# Side-chain swaps in a minibinder against the protease Prp

## The starting design

The starting design is a helical minibinder of 63 residues, modelled against the ribosomal processing cysteine protease Prp from Lactobacillaceae.

Target: MIQVKVNQLTMPNKISITGHAQSGPYGQDIVCAAVSTLYSQLNEYLSDAEIADDGNHVYINVRTLDEGDKRLLTAFTGTVEQLAMQYPKNVTLTSGD

Starting binder: MSRAELLNLAAKIAIAVSGDYFEDKGLTEDEIIEKAEKFLRRNKIDGVTEENLREAYAILKSH

The predicted pose of the binder on its target:
């Protein structure tokens, strides 16, 4: 199960992506691929973020938020939410305090 | 379409094909694009070409 946590209550904003989908043989990579694609979007386009990625855990500290960063995080969260609704056994999203 | 938008679109393809993809273990690319087009139309998302979808799907497959 992939767990995505987004905490925007403080600066830096914190995003964590942990675990990988343990998909059965019937679609095992599409959920991981989707999450990896969304992570790539953050990694490439956030203006000032500190990222630690050890292969199994991704931690992102968003150190500044311009208007583009805010729109990007909104698109990320909204898309992960839709993904979690379609694949609830494989992905969760928690918006944290 | 920008790369940021293509990356988001790639994830939306996974959303569009969810049930069929798990059951069938591999729709053809044409079938996947058709489902994605229907998903976009149902959600009133305009301005996405078939070429955009094929490029986004290629990105999805690379991950």
């Amino acid at each position: 199960m992939i767990q995505v946590k987004v905490n925007q209550l403080t600066m830096p904003n914190k995003i964590s992506i942990t675990g990988h989908a343990q998909s059965g043989p019937y679609g095992q990579d599409i959920v991981c691929a989707a999450v990896s694609t969304l992570y790539s979007q953050l990694n490439e386009y956030l203006s000032d973020a500190e990222i630690a990625d050890d292969g199994n855990h991704v931690y992102i500290n968003v150190r500044t938020l311009d208007e583009g960063d805010k729109r990007l995080l909104t698109a990320f969260t909204g898309t992960v939410e839709q993904l979690a609704m379609q694949y609830p056994k494989n992905v969760t999203l928690t918006s944290g305090d | 379409m920008s790369r940021a938008e293509l990356l988001n679109l790639a994830a939306k393809i996974a959303i569009a094909v969810s049930g069929d993809y798990f059951e069938d273990k591999g729709l053809t690319e044409d079938e996947i694009i058709e489902k994605a087009e229907k998903f976009l139309r149902r959600n009133k998302i305009d301005g996405v070409t078939e070429e955009n979808l094929r490029e986004a799907y290629a990105i999805l497959k690379s991950h």

Every structure and every effect described here comes from computational prediction, not from measurement.

The binder's first helix lies across a mostly helical face of Prp. At one end, binder R3 forms a salt bridge with target E44. Further along, binder A4, L7, A11, A14 and I15 supply nonpolar packing, while N8 and K12 hydrogen-bond to target T79 and Q82. Beyond that helix, binder S18, Y21 and F22 meet the region around target G27, I30 and Y87. At the binder's C-terminus, L60 and H63 rest along the target helix running through I30 to S40.

## N8E+H63M

Binder N8 hydrogen-bonds to target T79. The binder's terminal H63 lies against target A33, S36 and T37 and hydrogen-bonds to S40.

My read on this mutant is a probable loss in predicted affinity, so the starting sequence remains the working design. The mutant cannot be placed reliably. Either swap could cost a hydrogen bond, but their effects are not separable.

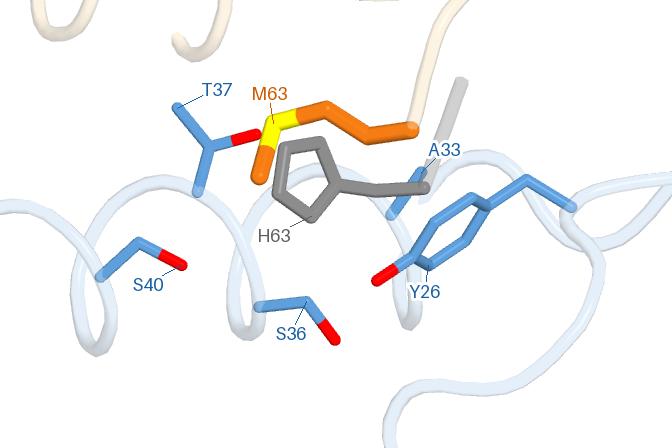
H63M beside target A33, S36, T37 and S40, with the old side chain gray, the new one orange and target residues blue. Throughout, dashed lines are the polar contacts of just the one model drawn; the description keeps to bonds found in a majority of the models.

## S18G+G19P

Binder S18, in the loop after helix 1, hydrogen-bonds to target Q86 and touches Y87. Binder G19, in helix 2, has no lasting contact.

Predicted binding improves, and this mutant becomes the working design. G18 makes a backbone hydrogen bond to target Y87, and P19 rests against the same tyrosine. Binder F22 shifts from target G27 to I30, and binder L7 gains a backbone hydrogen bond to target T37. A flexible glycine followed by a rigid proline may shape a better-fitting turn.

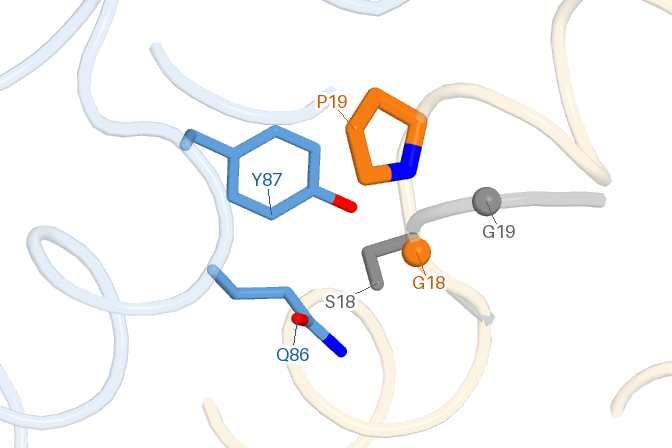
S18G+G19P beside target Q86 and Y87.

## L7M

Binder L7, in helix 1, contacts target T37, S40 and Q41, with a backbone hydrogen bond to T37.

The computed change in binding is a large increase, and L7M is carried forward. M7 keeps the packing, though not the hydrogen bond, and also reaches target E44. Binder F22 picks up target Q28, and target T37 gains a hydrogen bond from binder H63 while losing its packing with binder A10. The longer, unbranched methionine probably follows this polar surface better than leucine does.

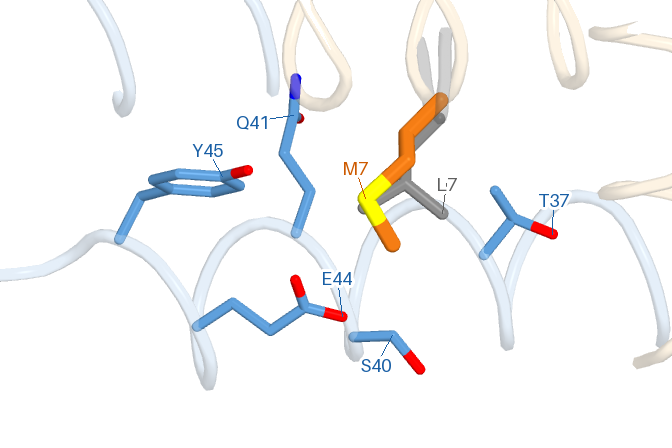
L7M among target T37, S40, Q41, E44 and Y45.

## K12D+A14L

In helix 1, binder K12 hydrogen-bonds to target Q82. Binder A14 touches target I30 and makes a backbone hydrogen bond to Y87.

When this pair is modelled, the complex is strongly destabilized, and the working design stands. No dependable arrangement emerges. Leucine may crowd the space around position 14, and aspartate may be too short to reach target Q82.

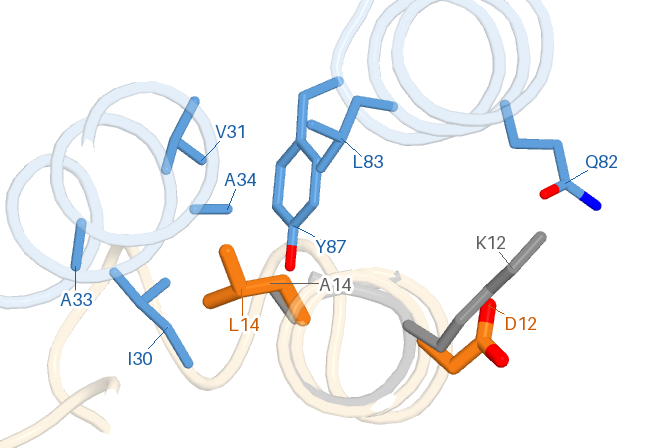
K12D+A14L laid onto the earlier design's pose, near target I30, A34, Q82 and Y87.

## P19A+L60K

In the working design, P19 now leans on target Q86. Binder L60, in helix 4, covers target I30, A33 and A34.

I read this as a large loss in predicted affinity, and neither swap is kept. The binder's placement is uncertain. Plausibly, lysine brings a charge onto a nonpolar patch while alanine loosens the turn.

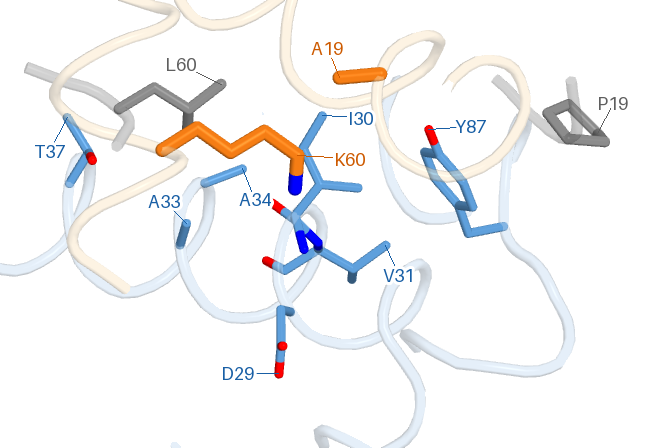
P19A+L60K superimposed on the earlier design's pose, with target I30, A33, A34 and Y87.

## N8R

This swap replaces binder N8, the helix 1 hydrogen-bond partner of target T79, with a long, positively charged residue.

Modelled binding deteriorates sharply against the working design, so N8 stays. R8 still bonds to target T79 and also touches A75, but binder P19 and F22 lose target Q86 and Q28, respectively. Making room for arginine may shift the binder enough to disturb these distant contacts.

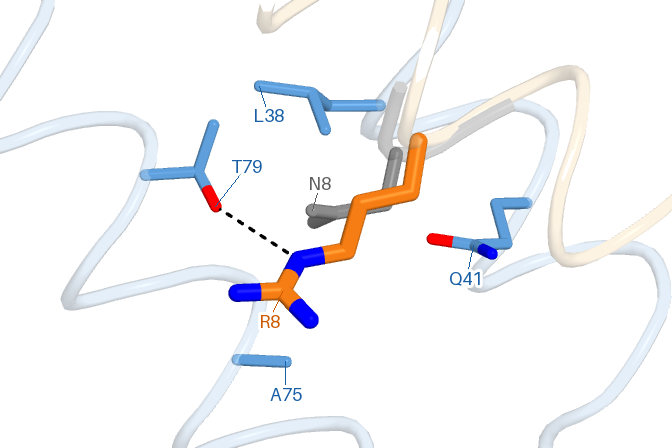
N8R near target L38, Q41, A75 and T79.

## R3A+A4I

Early in helix 1, binder R3 pairs with the charge of target E44. Binder A4 sits against target Y45 and has a backbone hydrogen bond to Q41.

The predicted change in binding is a large decrease, and the pair is dropped. I4 retains the alanine's contacts, but A3 loses the salt bridge and only grazes target Y45. Binder M7 and P19 also release target S40 and Q86. The missing charge pair is a likely contributor, though added bulk at position 4 could matter too.

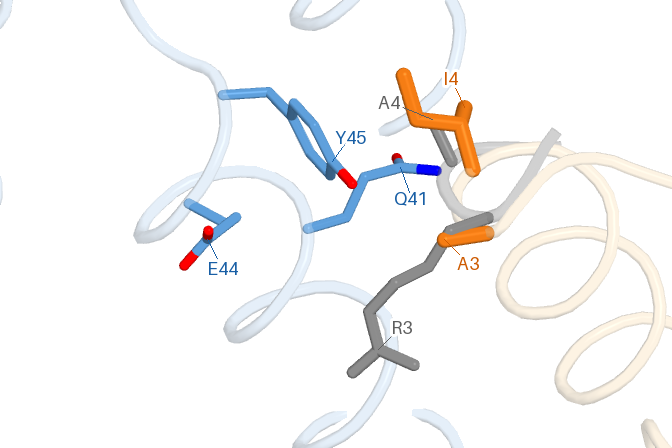
R3A+A4I facing target Q41, E44 and Y45.

## M7F

Binder M7 stretches from helix 1 across target T37, S40, Q41 and E44.

With phenylalanine modelled here, the complex is destabilized, so methionine remains. F7 keeps target T37, S40 and Q41 but trades E44 for Y45. A rigid ring probably adapts less well than a flexible chain, which would also fit methionine's advantage over branched leucine.

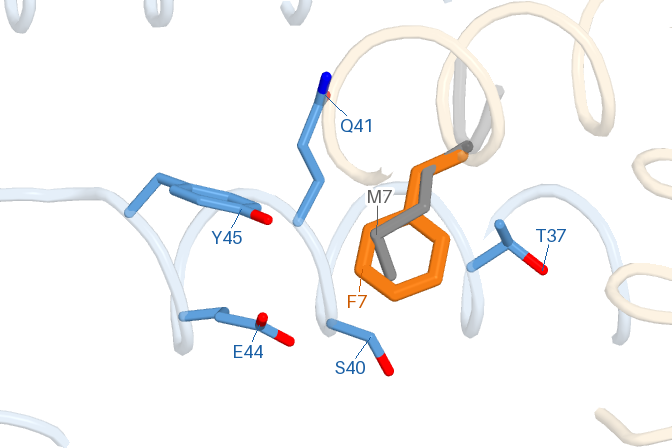
M7F among target T37, S40, Q41, E44 and Y45.

## A4L+A10F

Both alanines belong to binder helix 1. A4 meets target Q41 and Y45, while A10 only brushes target T37.

My read is a steep drop in expected affinity, and both alanines stay. The modelled complex is too uncertain to assign contacts. Either larger side chain might hold the helix away from the target.

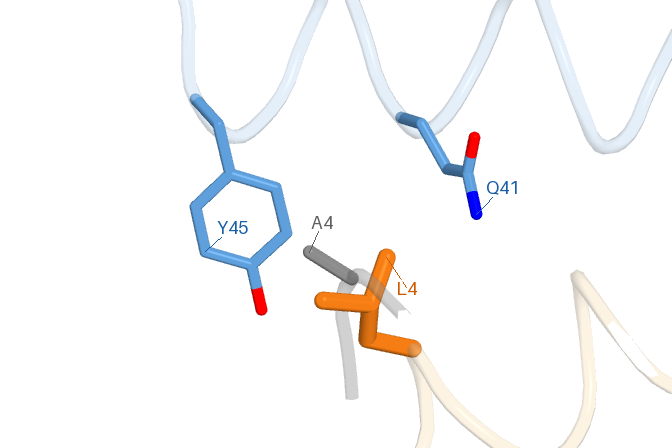
A4L beside target Q41 and Y45.

## A14I

Binder A14, which touches target I30 and has a backbone hydrogen bond to Y87, now changes alone.

Predicted binding falls far below that of the working design, which keeps A14. The mutant finds no well-defined position on Prp. Isoleucine likely needs more room than this site offers, as may have been true of leucine.

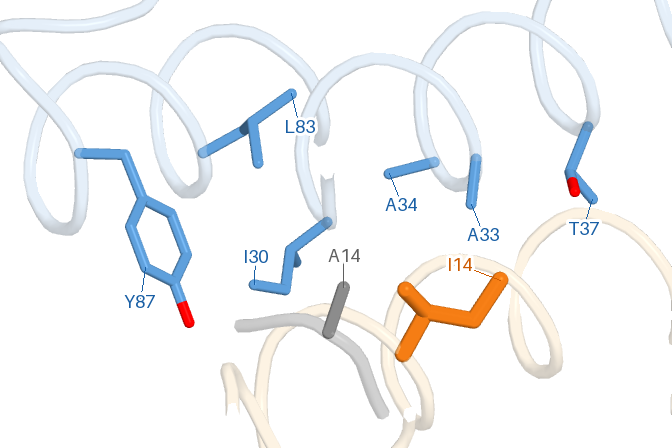
A14I surrounded by target I30, A34, L83 and Y87.

## R3Y+A14G

Binder R3 supplies the salt bridge to target E44, and binder A14 sets its methyl group against target I30.

Computed binding shows a large decrease, and the mutant is set aside. Its geometry is unreliable. Tyrosine cannot replace the charge pair, and glycine may sacrifice both packing and helix stability, so either could be responsible.

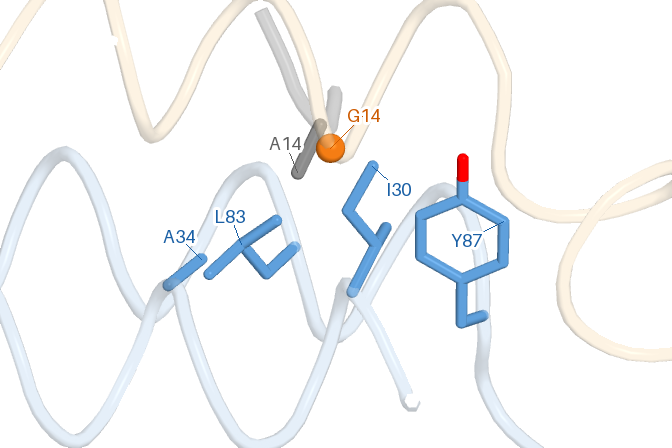
A14G near target I30, A34, L83 and Y87.

## F39W+K61M

Binder F39, in helix 3, only skims target Q82. Binder K61, in helix 4, makes no consistent contact with Prp.

When these swaps are modelled, the complex is stabilized, and both enter the working design. W39 now lies against target Q82 and M61 lightly touches target I30, although binder F22 loses target Q28. The larger indole may fill out the edge of the interface, but neither swap is tested alone.

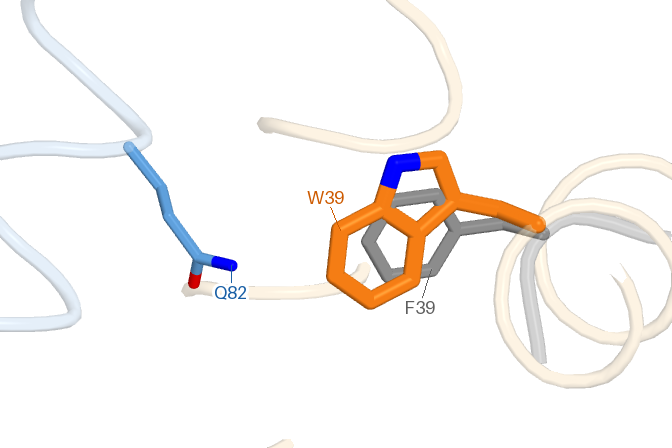
F39W beside target Q82.

## A14E+I15R

Binder A14 contacts target I30 and Y87. Its helix 1 neighbour I15 nestles against target Q82 and L83, with a backbone hydrogen bond to Q86.

I read a large loss in predicted affinity, leaving the working design unchanged. There is no trustworthy pose to inspect. Burying charged side chains near target I30 and L83 is probably costly.

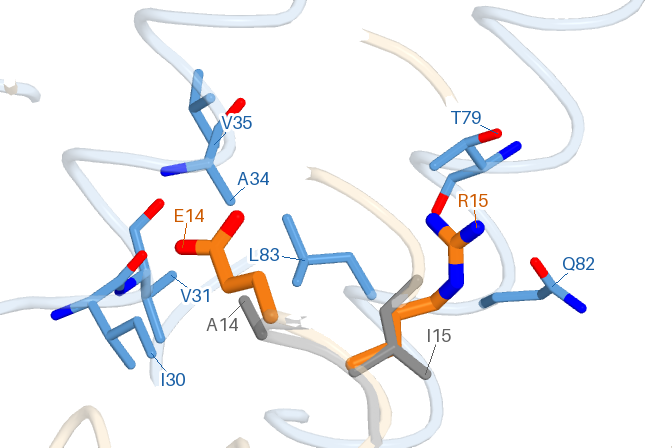
A14E+I15R laid onto the earlier design's pose, with target I30, A34, Q82 and L83.

## I15L+L60S

Binder I15 packs with target Q82 and L83, and binder L60 with target I30, A33 and A34.

Modelled binding deteriorates greatly versus the working design, and neither swap is adopted. The new contacts cannot be resolved. Serine would likely leave the nonpolar patch poorly covered, and leucine's different branching may also fit less well at position 15.

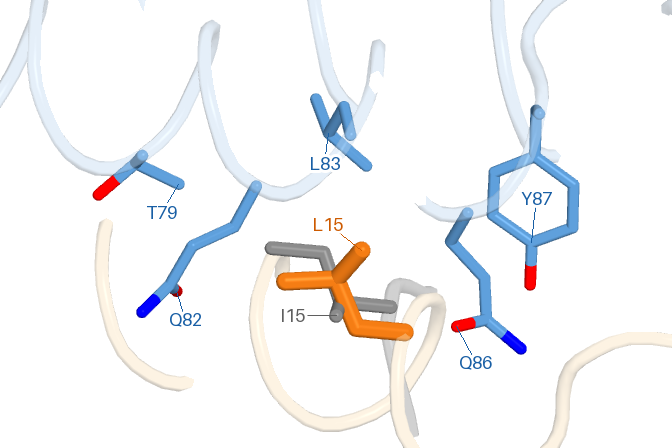
I15L near target Q82, L83, Q86 and Y87.

## I15F+P19I

Binder I15 and P19 flank the loop after helix 1. Both contact target Q86, and I15 also meets target Q82 and L83.

The expected change in binding is a large decrease, so I15 and P19 remain. The prediction does not settle on a clear complex. Phenylalanine may overfill its site, or the turn may depend on proline's rigidity.

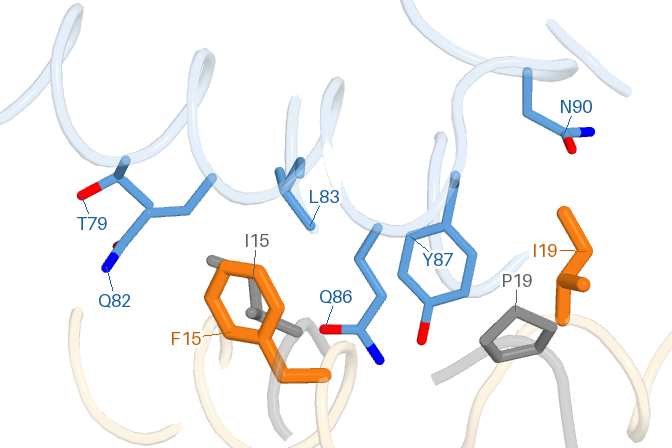
I15F+P19I alongside target Q82, L83, Q86 and Y87.

## R3L

In the working design, R3 forms its salt bridge with target E44 and also lies against Y45.

The modelled complex is destabilized by R3L, and arginine stays. L3 makes only glancing contact with target Y45, and binder M7 loses target E44. This single swap suggests that arginine's charge and reach help secure the start of helix 1.

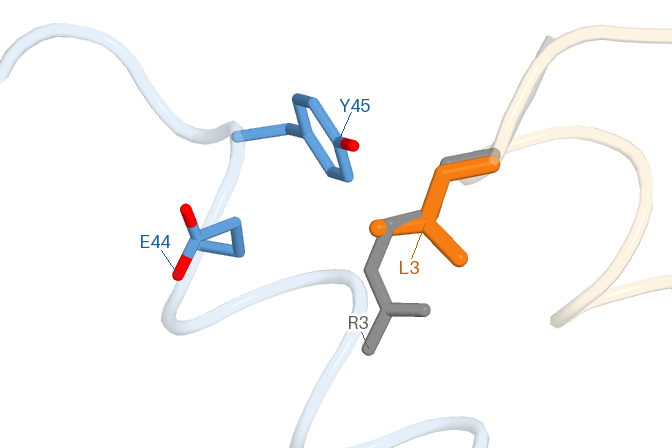
R3L facing target E44 and Y45.

## A4N+H63L

Binder A4 contacts target Q41 and Y45. Binder H63 rests on target A33, S36 and T37, with hydrogen bonds to T37 and S40.

My read is a large loss in predicted affinity, and the pair is not kept. The docking is too uncertain to interpret. Leucine's side chain cannot hydrogen-bond as histidine's can, and asparagine may crowd target Y45, so either swap could explain the loss.

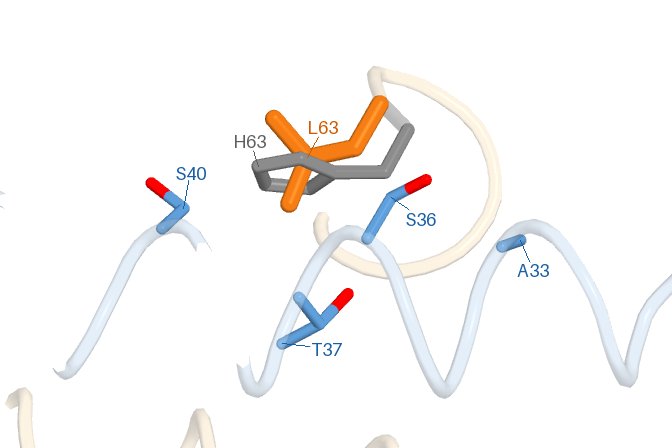
H63L beside target A33, S36, T37 and S40.

## The resulting design

The best design overall carries L7M+S18G+G19P+F39W+K61M. It is predicted to bind far better than the start, and its interface is modelled with confidence.

Final binder: MSRAELMNLAAKIAIAVGPDYFEDKGLTEDEIIEKAEKWLRRNKIDGVTEENLREAYAILMSH

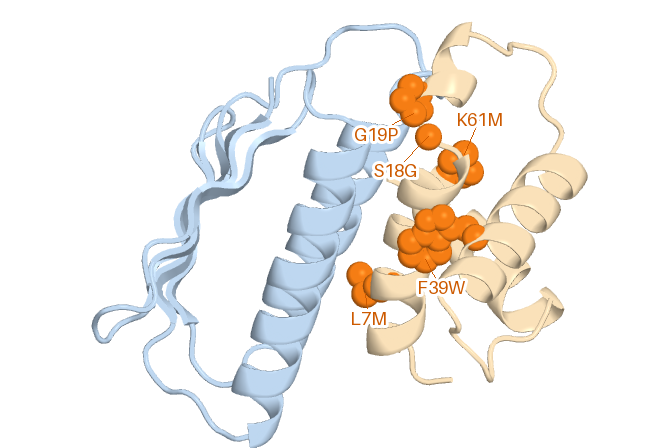
The whole final complex, with the target pale blue, the binder pale orange and the side chains that differ from the start as orange spheres.

## What Prp wants from a binder

The predictions favor a closely seated first helix. Their clearest preference is flexible methionine at binder position 7, over leucine or phenylalanine, along target T37, S40, Q41 and E44. Single swaps also support positively charged R3 opposite target E44, compact polar N8 at target T79, and small A14 against target I30.

Paired swaps give less direct evidence. They are consistent with keeping binder A4 small, K12 long enough to bond to target Q82, and I15 aliphatic and β-branched against target L83. They likewise point to nonpolar L60 over target I30, A33 and A34, and hydrogen-bonding H63 at target T37 and S40. The binder's G18 and P19 are favored together beside target Q86 and Y87, as are its W39 and M61 at the edges of the interface.

The predictions argue against adding bulk at binder positions 8 and 14, and probably 4, or removing the salt bridge at position 3. More tentatively, they discourage charged or polar side chains at binder positions 14, 15 and 60, and nonpolar replacements for the terminal histidine.